Scientist: The target is a virion structural protein from an unclassified Caudoviricetes virus, possibly just one domain of it: MLSFDNGVGTEFIALNRLPEYMRTDYESSKFSNAVRDGTIACEYGHPKLTGNAETDYKRATSINCNNGAALVIGIDPVHEKAKLIGFNVYIRPFGPFHDRIHAMIKKGIPMRLGVRGLKNADGILKEIITFDILSD

The starting design is a 63-residue minibinder: MEKLTKEEAKEFEEFLAKVVGFSIVDEGFHEQYTLEQAREFMKVLAGEEAADELEERLKKYRQ

Predicted starting complex, target first:
Amino acid sequence: MLSFDNGVGTEFIALNRLPEYMRTDYESSKFSNAVRDGTIACEYGHPKLTGNAETDYKRATSINCNNGAALVIGIDPVHEKAKLIGFNVYIRPFGPFHDRIHAMIKKGIPMRLGVRGLKNADGILKEIITFDILSD
Amino acid sequence: MEKLTKEEAKEFEEFLAKVVGFSIVDEGFHEQYTLEQAREFMKVLAGEEAADELEERLKKYRQ
């Protein structure tokens, strides 16, 4: 669950929900660099699918800024007894849906980050596209 | 137009990864499909035989 404080949302994401490369050299990773460059926008909800495989695959593996609701502004490691257990992900409302996010915060509507990425045949997440902002 | 259940969507996601070598991971992503759409998705990516096998696996959840 996202916890908002002073306009910044935070959620802990366990290692098993992140790409394998985040376990070793995350600071130099492509995803960490994209976060620092300010290019990882969180979208509002799941990408809407058409049922056409080629279209849906292209949609799911990209970020559509027209559906943007927040920006990932940081991703920090969390250790428990010197063992990396996951990351705190920090977001700030941003883009076309930022007013809706602010309204949901004001009304106390719970929100969470859904990881969107690619996994291999062994079930190992190999790449992350972004986090989507989800509400049950 | 009946969407896949969570169990069916999980089977679709796992089978897709096994056959194609990768699958999209997104909570609820594959639940957005009907059985017919999931079959068509598999057919486009991996062909008719793989689509038939997927359909057979998914129908077992509906018995």

How does it sit on the target?

Colleague: The predictions don't settle on a position for it. All structures and binding effects here are inferred by computation, not observed.

Scientist: The first step is G28A, in a binder loop. What does Gly28 touch, and does a methyl group matter there?

Colleague: Without a reliable pose, its contacts can't be assigned. Predicted binding is about the same, so the starting design remains the template, the best design so far and the one each edit is made on.

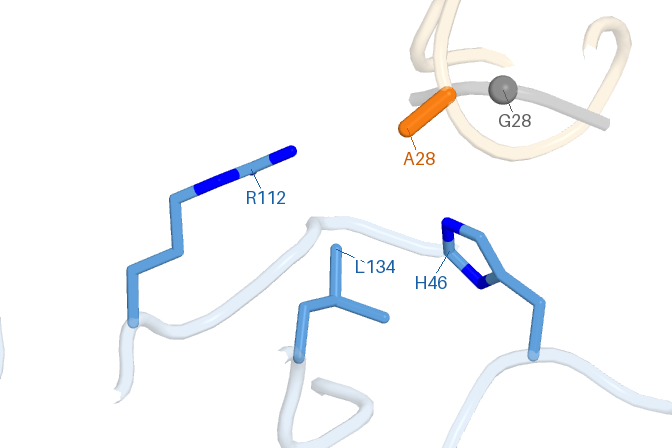
G28A with target His46, Arg112 and Leu134, showing the old side chain in gray, the new in orange and target residues in blue. Here and below, any dashes link polar atoms that lie close in one sampled model; only those that persist from model to model count as bonds in the text.

Scientist: What about F29N, next along that loop?

Colleague: Predicted binding is weaker. Trading an aromatic ring for a small polar amide may remove useful nonpolar surface, though neither version is placed well enough to show where.

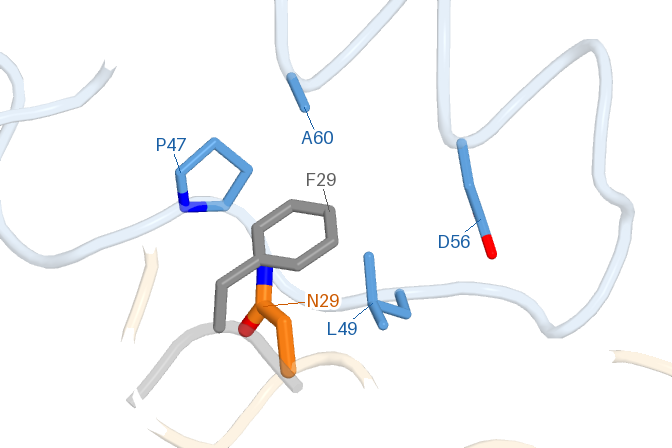
F29N with target Pro47, Leu49, Asp56 and Ala60.

Scientist: A17W puts a large indole on the binder's first helix. How does that fare?

Colleague: It is expected to hurt. The binder still has no definite seat, so no contact explains the loss.

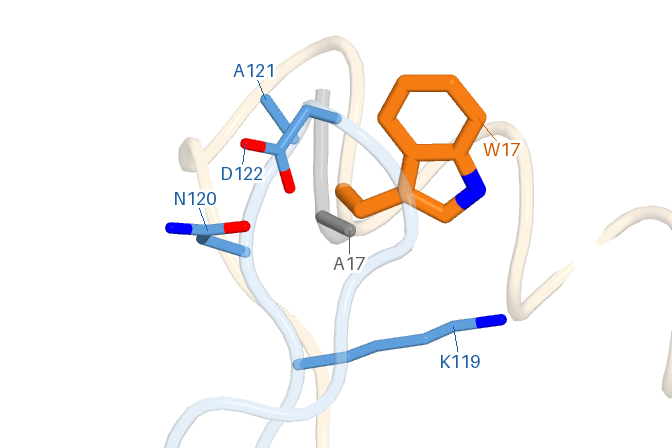
A17W with target Lys119, Asn120, Ala121 and Asp122.

Scientist: And F41K, in the binder's second helix?

Colleague: That gives weaker predicted binding. A charged lysine may be a poor substitute for a ring that could pack within the binder or against the target, but that is an inference from chemistry alone.

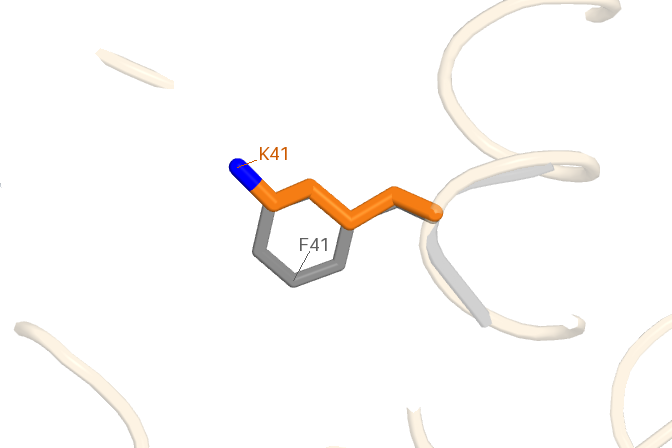
F41K with the old binder laid onto the new pose and no target residue near enough to draw.

Scientist: Back at binder Ala17, what does A17V do?

Colleague: Predicted binding weakens. Valine is much smaller than tryptophan yet also fares worse than alanine, and the cause is unresolved.

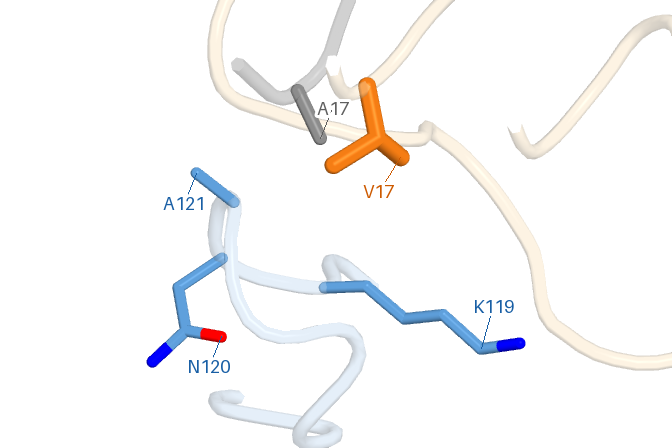
A17V with target Lys119, Asn120 and Ala121.

Scientist: I24M swaps a branched side chain on the binder's strand for a flexible one. Does it matter?

Colleague: Predicted binding hardly moves, and the pose remains unsettled. Methionine keeps the position nonpolar but offers no evident advantage, so Ile24 stays.

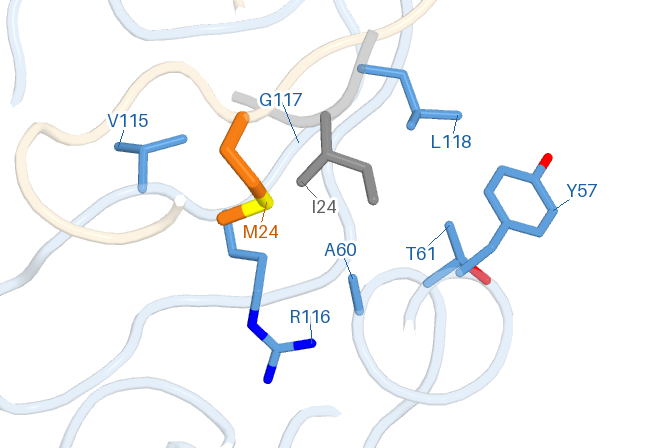
I24M with target Tyr57, Ala60, Gly117 and Leu118.

Scientist: What about D26N, which removes a negative charge from a binder loop?

Colleague: It is expected to make little difference. Asparagine keeps roughly the shape of aspartate, so losing the charge alone seems insufficient to seat this template.

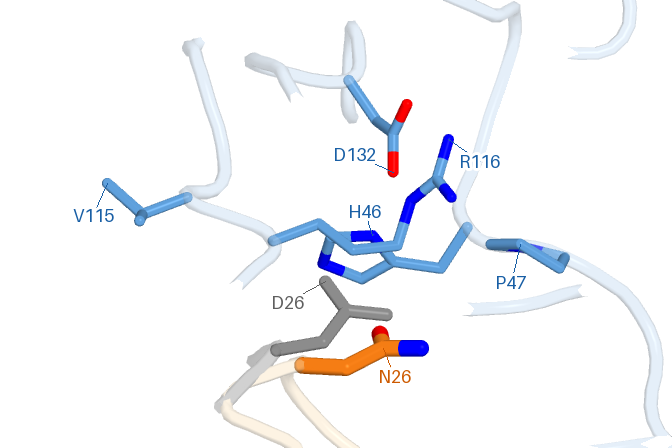
D26N with target His46, Arg116 and Asp132.

Scientist: Q32M replaces a binder loop's amide with a thioether. What follows?

Colleague: Weaker predicted binding. Glutamine can make hydrogen bonds that methionine can't replace, a possible reason, although no partners can be assigned in these designs.

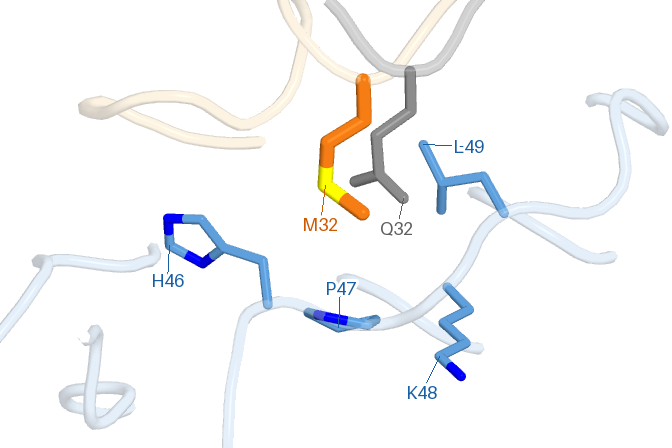
Q32M with target His46, Pro47, Lys48 and Leu49.

Scientist: F22S puts a small polar residue in the loop before the binder's strand. What is the effect?

Colleague: Predicted binding is essentially unchanged. With placement uncertain either way, this says little about the ring's role, and Phe22 stays.

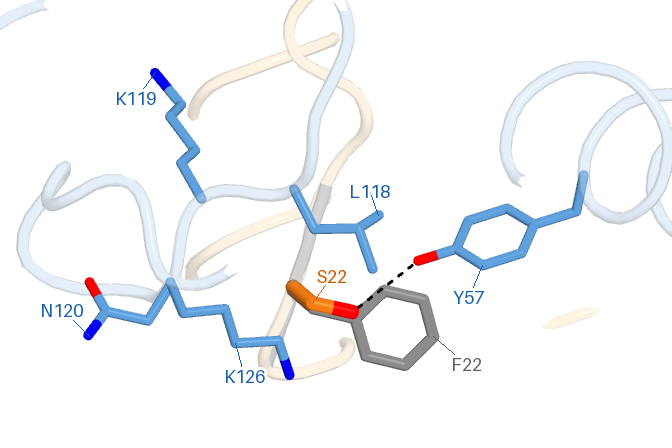
F22S with target Tyr57, Leu118, Lys119 and Asn120.

Scientist: And methionine in the first helix, A17M?

Colleague: That is expected to hurt. Methionine is comfortable in helices, so helix preference can't explain all the losses at binder position 17, and the uncertain pose offers no alternative.

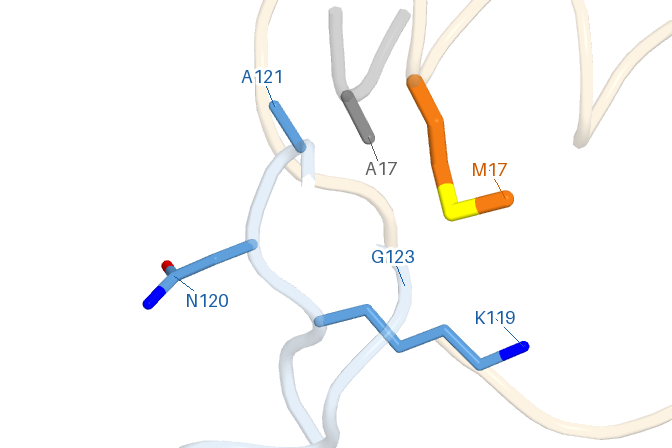
A17M with target Lys119, Asn120, Ala121 and Gly123.

Scientist: I24L moves the branch point of the binder's strand residue. What happens?

Colleague: Predicted binding is weaker. Since methionine is tolerated and leucine isn't, shape may matter here beyond simple greasiness, though no reliable contacts show how.

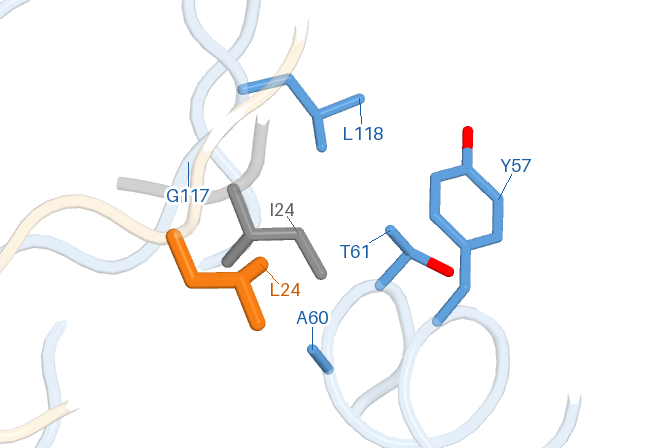
I24L with target Tyr57, Ala60, Thr61 and Leu118.

Scientist: D26V makes binder position 26 small and nonpolar. What then?

Colleague: Predicted binding stays level. Like asparagine, valine removes the charge without settling the pose, and the template is unchanged.

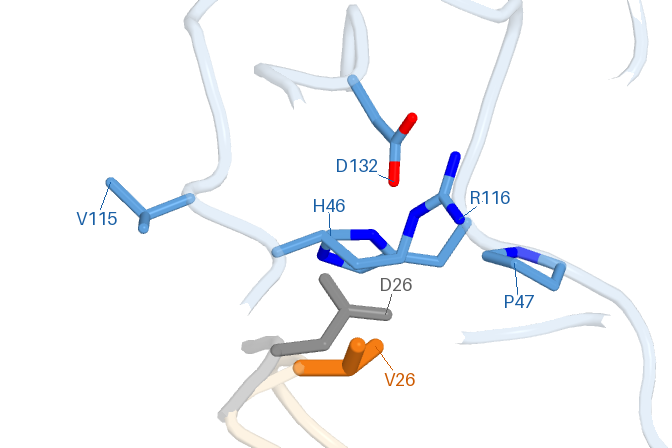
D26V with target His46, Pro47, Arg116 and Asp132.

Scientist: How about Y33W, in the loop before the binder's second helix?

Colleague: It is expected to hurt. The extra bulk or the missing hydroxyl could be responsible, but the structures are too uncertain to tell.

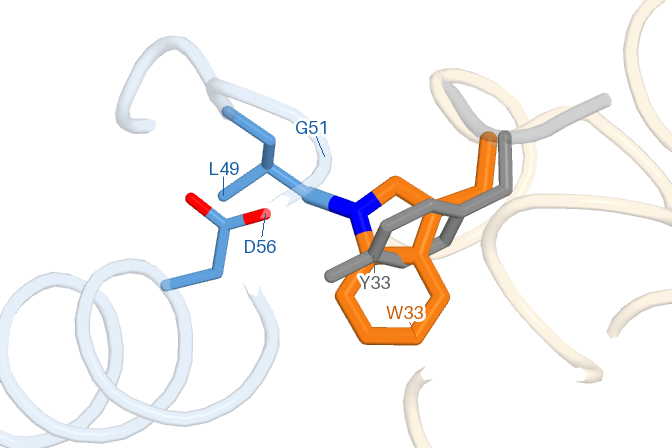
Y33W with target Leu49, Gly51 and Asp56.

Scientist: F22Y adds a hydroxyl to binder Phe22. Does that register?

Colleague: Hardly at all in predicted binding. As with serine, the binder finds no definite position.

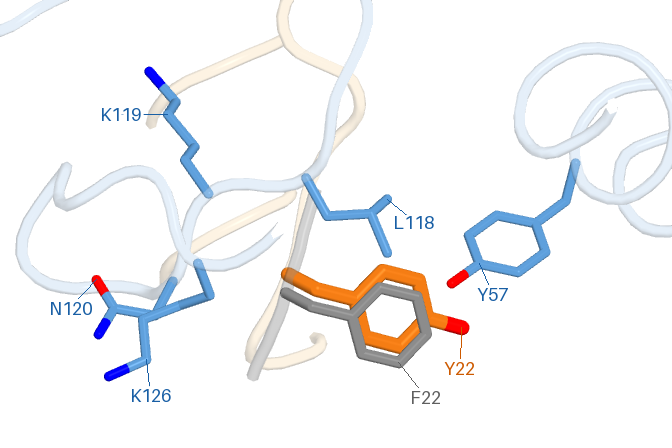
F22Y with target Tyr57, Leu118, Lys119 and Asn120.

Scientist: L45F puts a ring on the binder's second helix. What does Leu45 touch, and what changes?

Colleague: Its partners are unknown. Predicted binding is stronger with the edit, and the binder now takes a defined pose, with Phe45 resting against target Ala53 and Tyr57. The broader ring plausibly covers this face of the target helix better than leucine does. L45F joins the template.

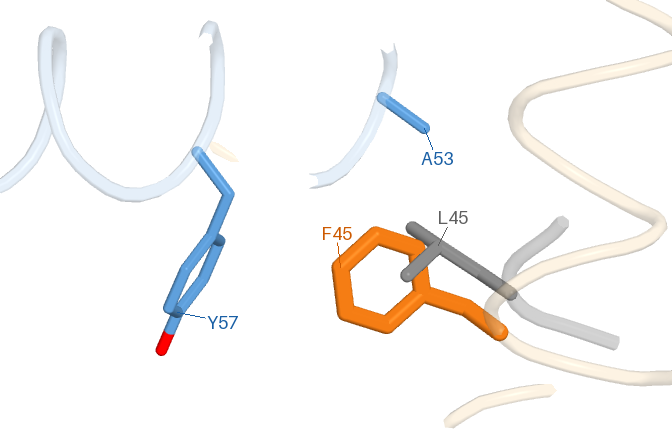
L45F with target Ala53 and Tyr57.

Scientist: On that template comes D26M. What is binder Asp26 doing beforehand?

Colleague: It hydrogen-bonds to target His46 and lies against Arg116, close to the like charge of target Asp132. With methionine, predicted binding is much stronger, and D26M is carried forward.

Met26 lies along target His46, Pro47, Leu49 and Arg116, and binder Tyr33 gains contact with target Gly51. Binder Glu27 loses a backbone hydrogen bond to target His46, and binder Gln32 loses its bonds to the backbone of target Pro47 and Leu49. Broader nonpolar packing and relief of repulsion probably outweigh those losses. Asparagine and valine also remove the charge, but they were made on the earlier template, so the comparison can't separate charge from reach.

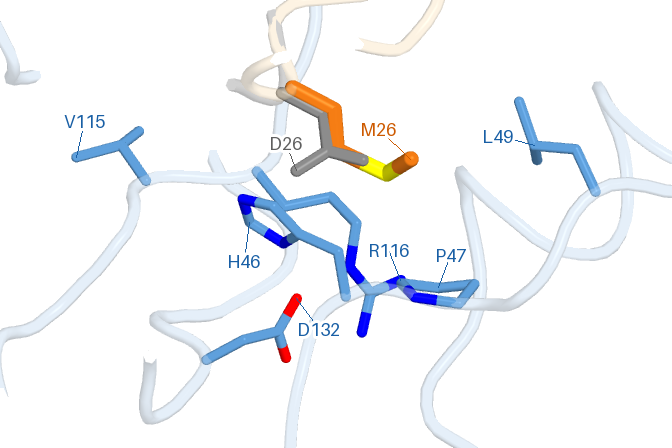
D26M with target His46, Pro47, Leu49, Arg116 and Asp132.

Scientist: What about A17L, and where does binder Ala17 sit now?

Colleague: It just grazes target Asn120 and Ala121. Predicted binding is about the same with leucine, so Ala17 stays. Leu17 meets both residues and target Lys119, while binder Phe22, Tyr33 and Gln37 gain contacts with target Leu118, Leu49 and Gly51, respectively. The contacts don't explain why the extra packing brings no gain.

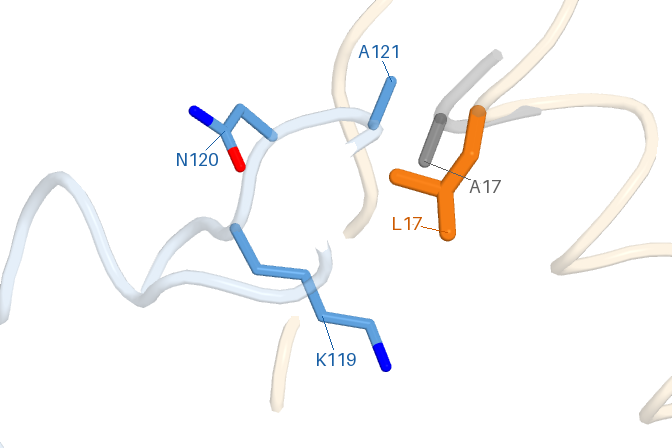
A17L with target Lys119, Asn120 and Ala121.

Scientist: And F22I?

Colleague: Binder Phe22 leans on target Tyr57. The edit is expected to be neutral and isn't kept. Ile22 touches target Leu118 instead, and binder Tyr33 picks up target Leu49. Together with serine and tyrosine on the earlier template, this suggests a tolerant position.

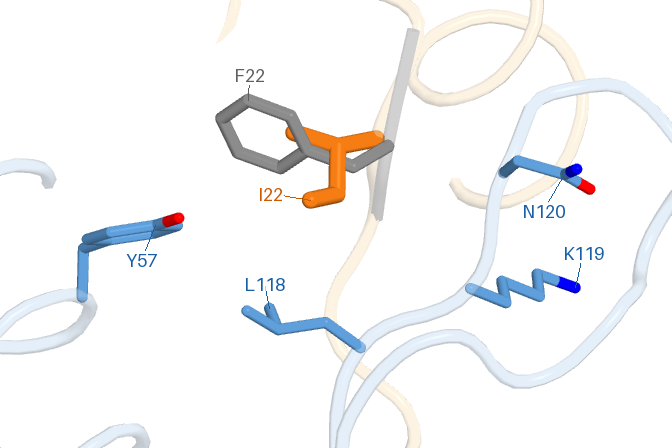
F22I with target Tyr57, Leu118, Lys119 and Asn120.

Scientist: Which design is best overall?

Colleague: L45F+D26M, with far stronger predicted binding than the start and a confidently modelled interface: MEKLTKEEAKEFEEFLAKVVGFSIVMEGFHEQYTLEQAREFMKVFAGEEAADELEERLKKYRQ

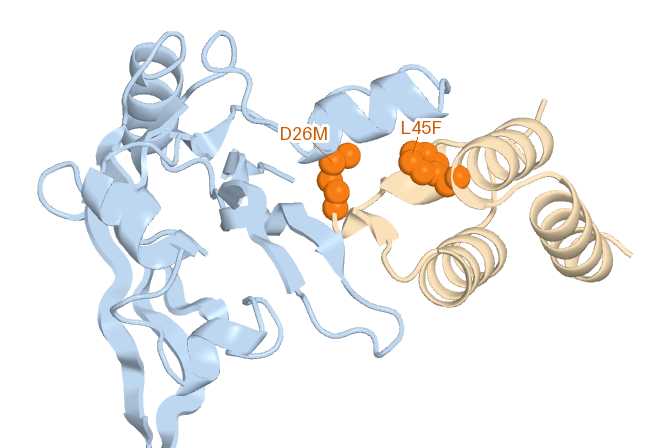
The final complex, with the target pale blue, the binder pale orange and the L45F+D26M side chains as orange spheres.

Scientist: So what does this target want from a binder?

Colleague: The predictions favor an aromatic ring at binder position 45, against target Ala53 and Tyr57, and a long, flexible, nonpolar side chain at 26, reaching target His46, Pro47, Leu49 and Arg116.

In the modelled complex, binder Ser23 and Val25 pair backbone to backbone with target Lys119 and Gly117. Binder Ile24 contacts target Tyr57, Ala60 and Leu118, binder Phe29 covers target Leu49, Asp56 and Ala60, and binder Phe41 and Val44 meet target Ala53. Binder Tyr33 hydrogen-bonds to target Asp56. Binder Glu13 and Glu27 form salt bridges with target Lys119 and Arg112, though no edit tests them.

The predictions disfavor aspartate at binder position 26 relative to methionine. They also argue against asparagine at 29, lysine at 41, leucine at 24, methionine at 32, tryptophan at 33 and enlarging Ala17, which never helps. Those losses arise before the pose is defined, so their structural causes remain uncertain.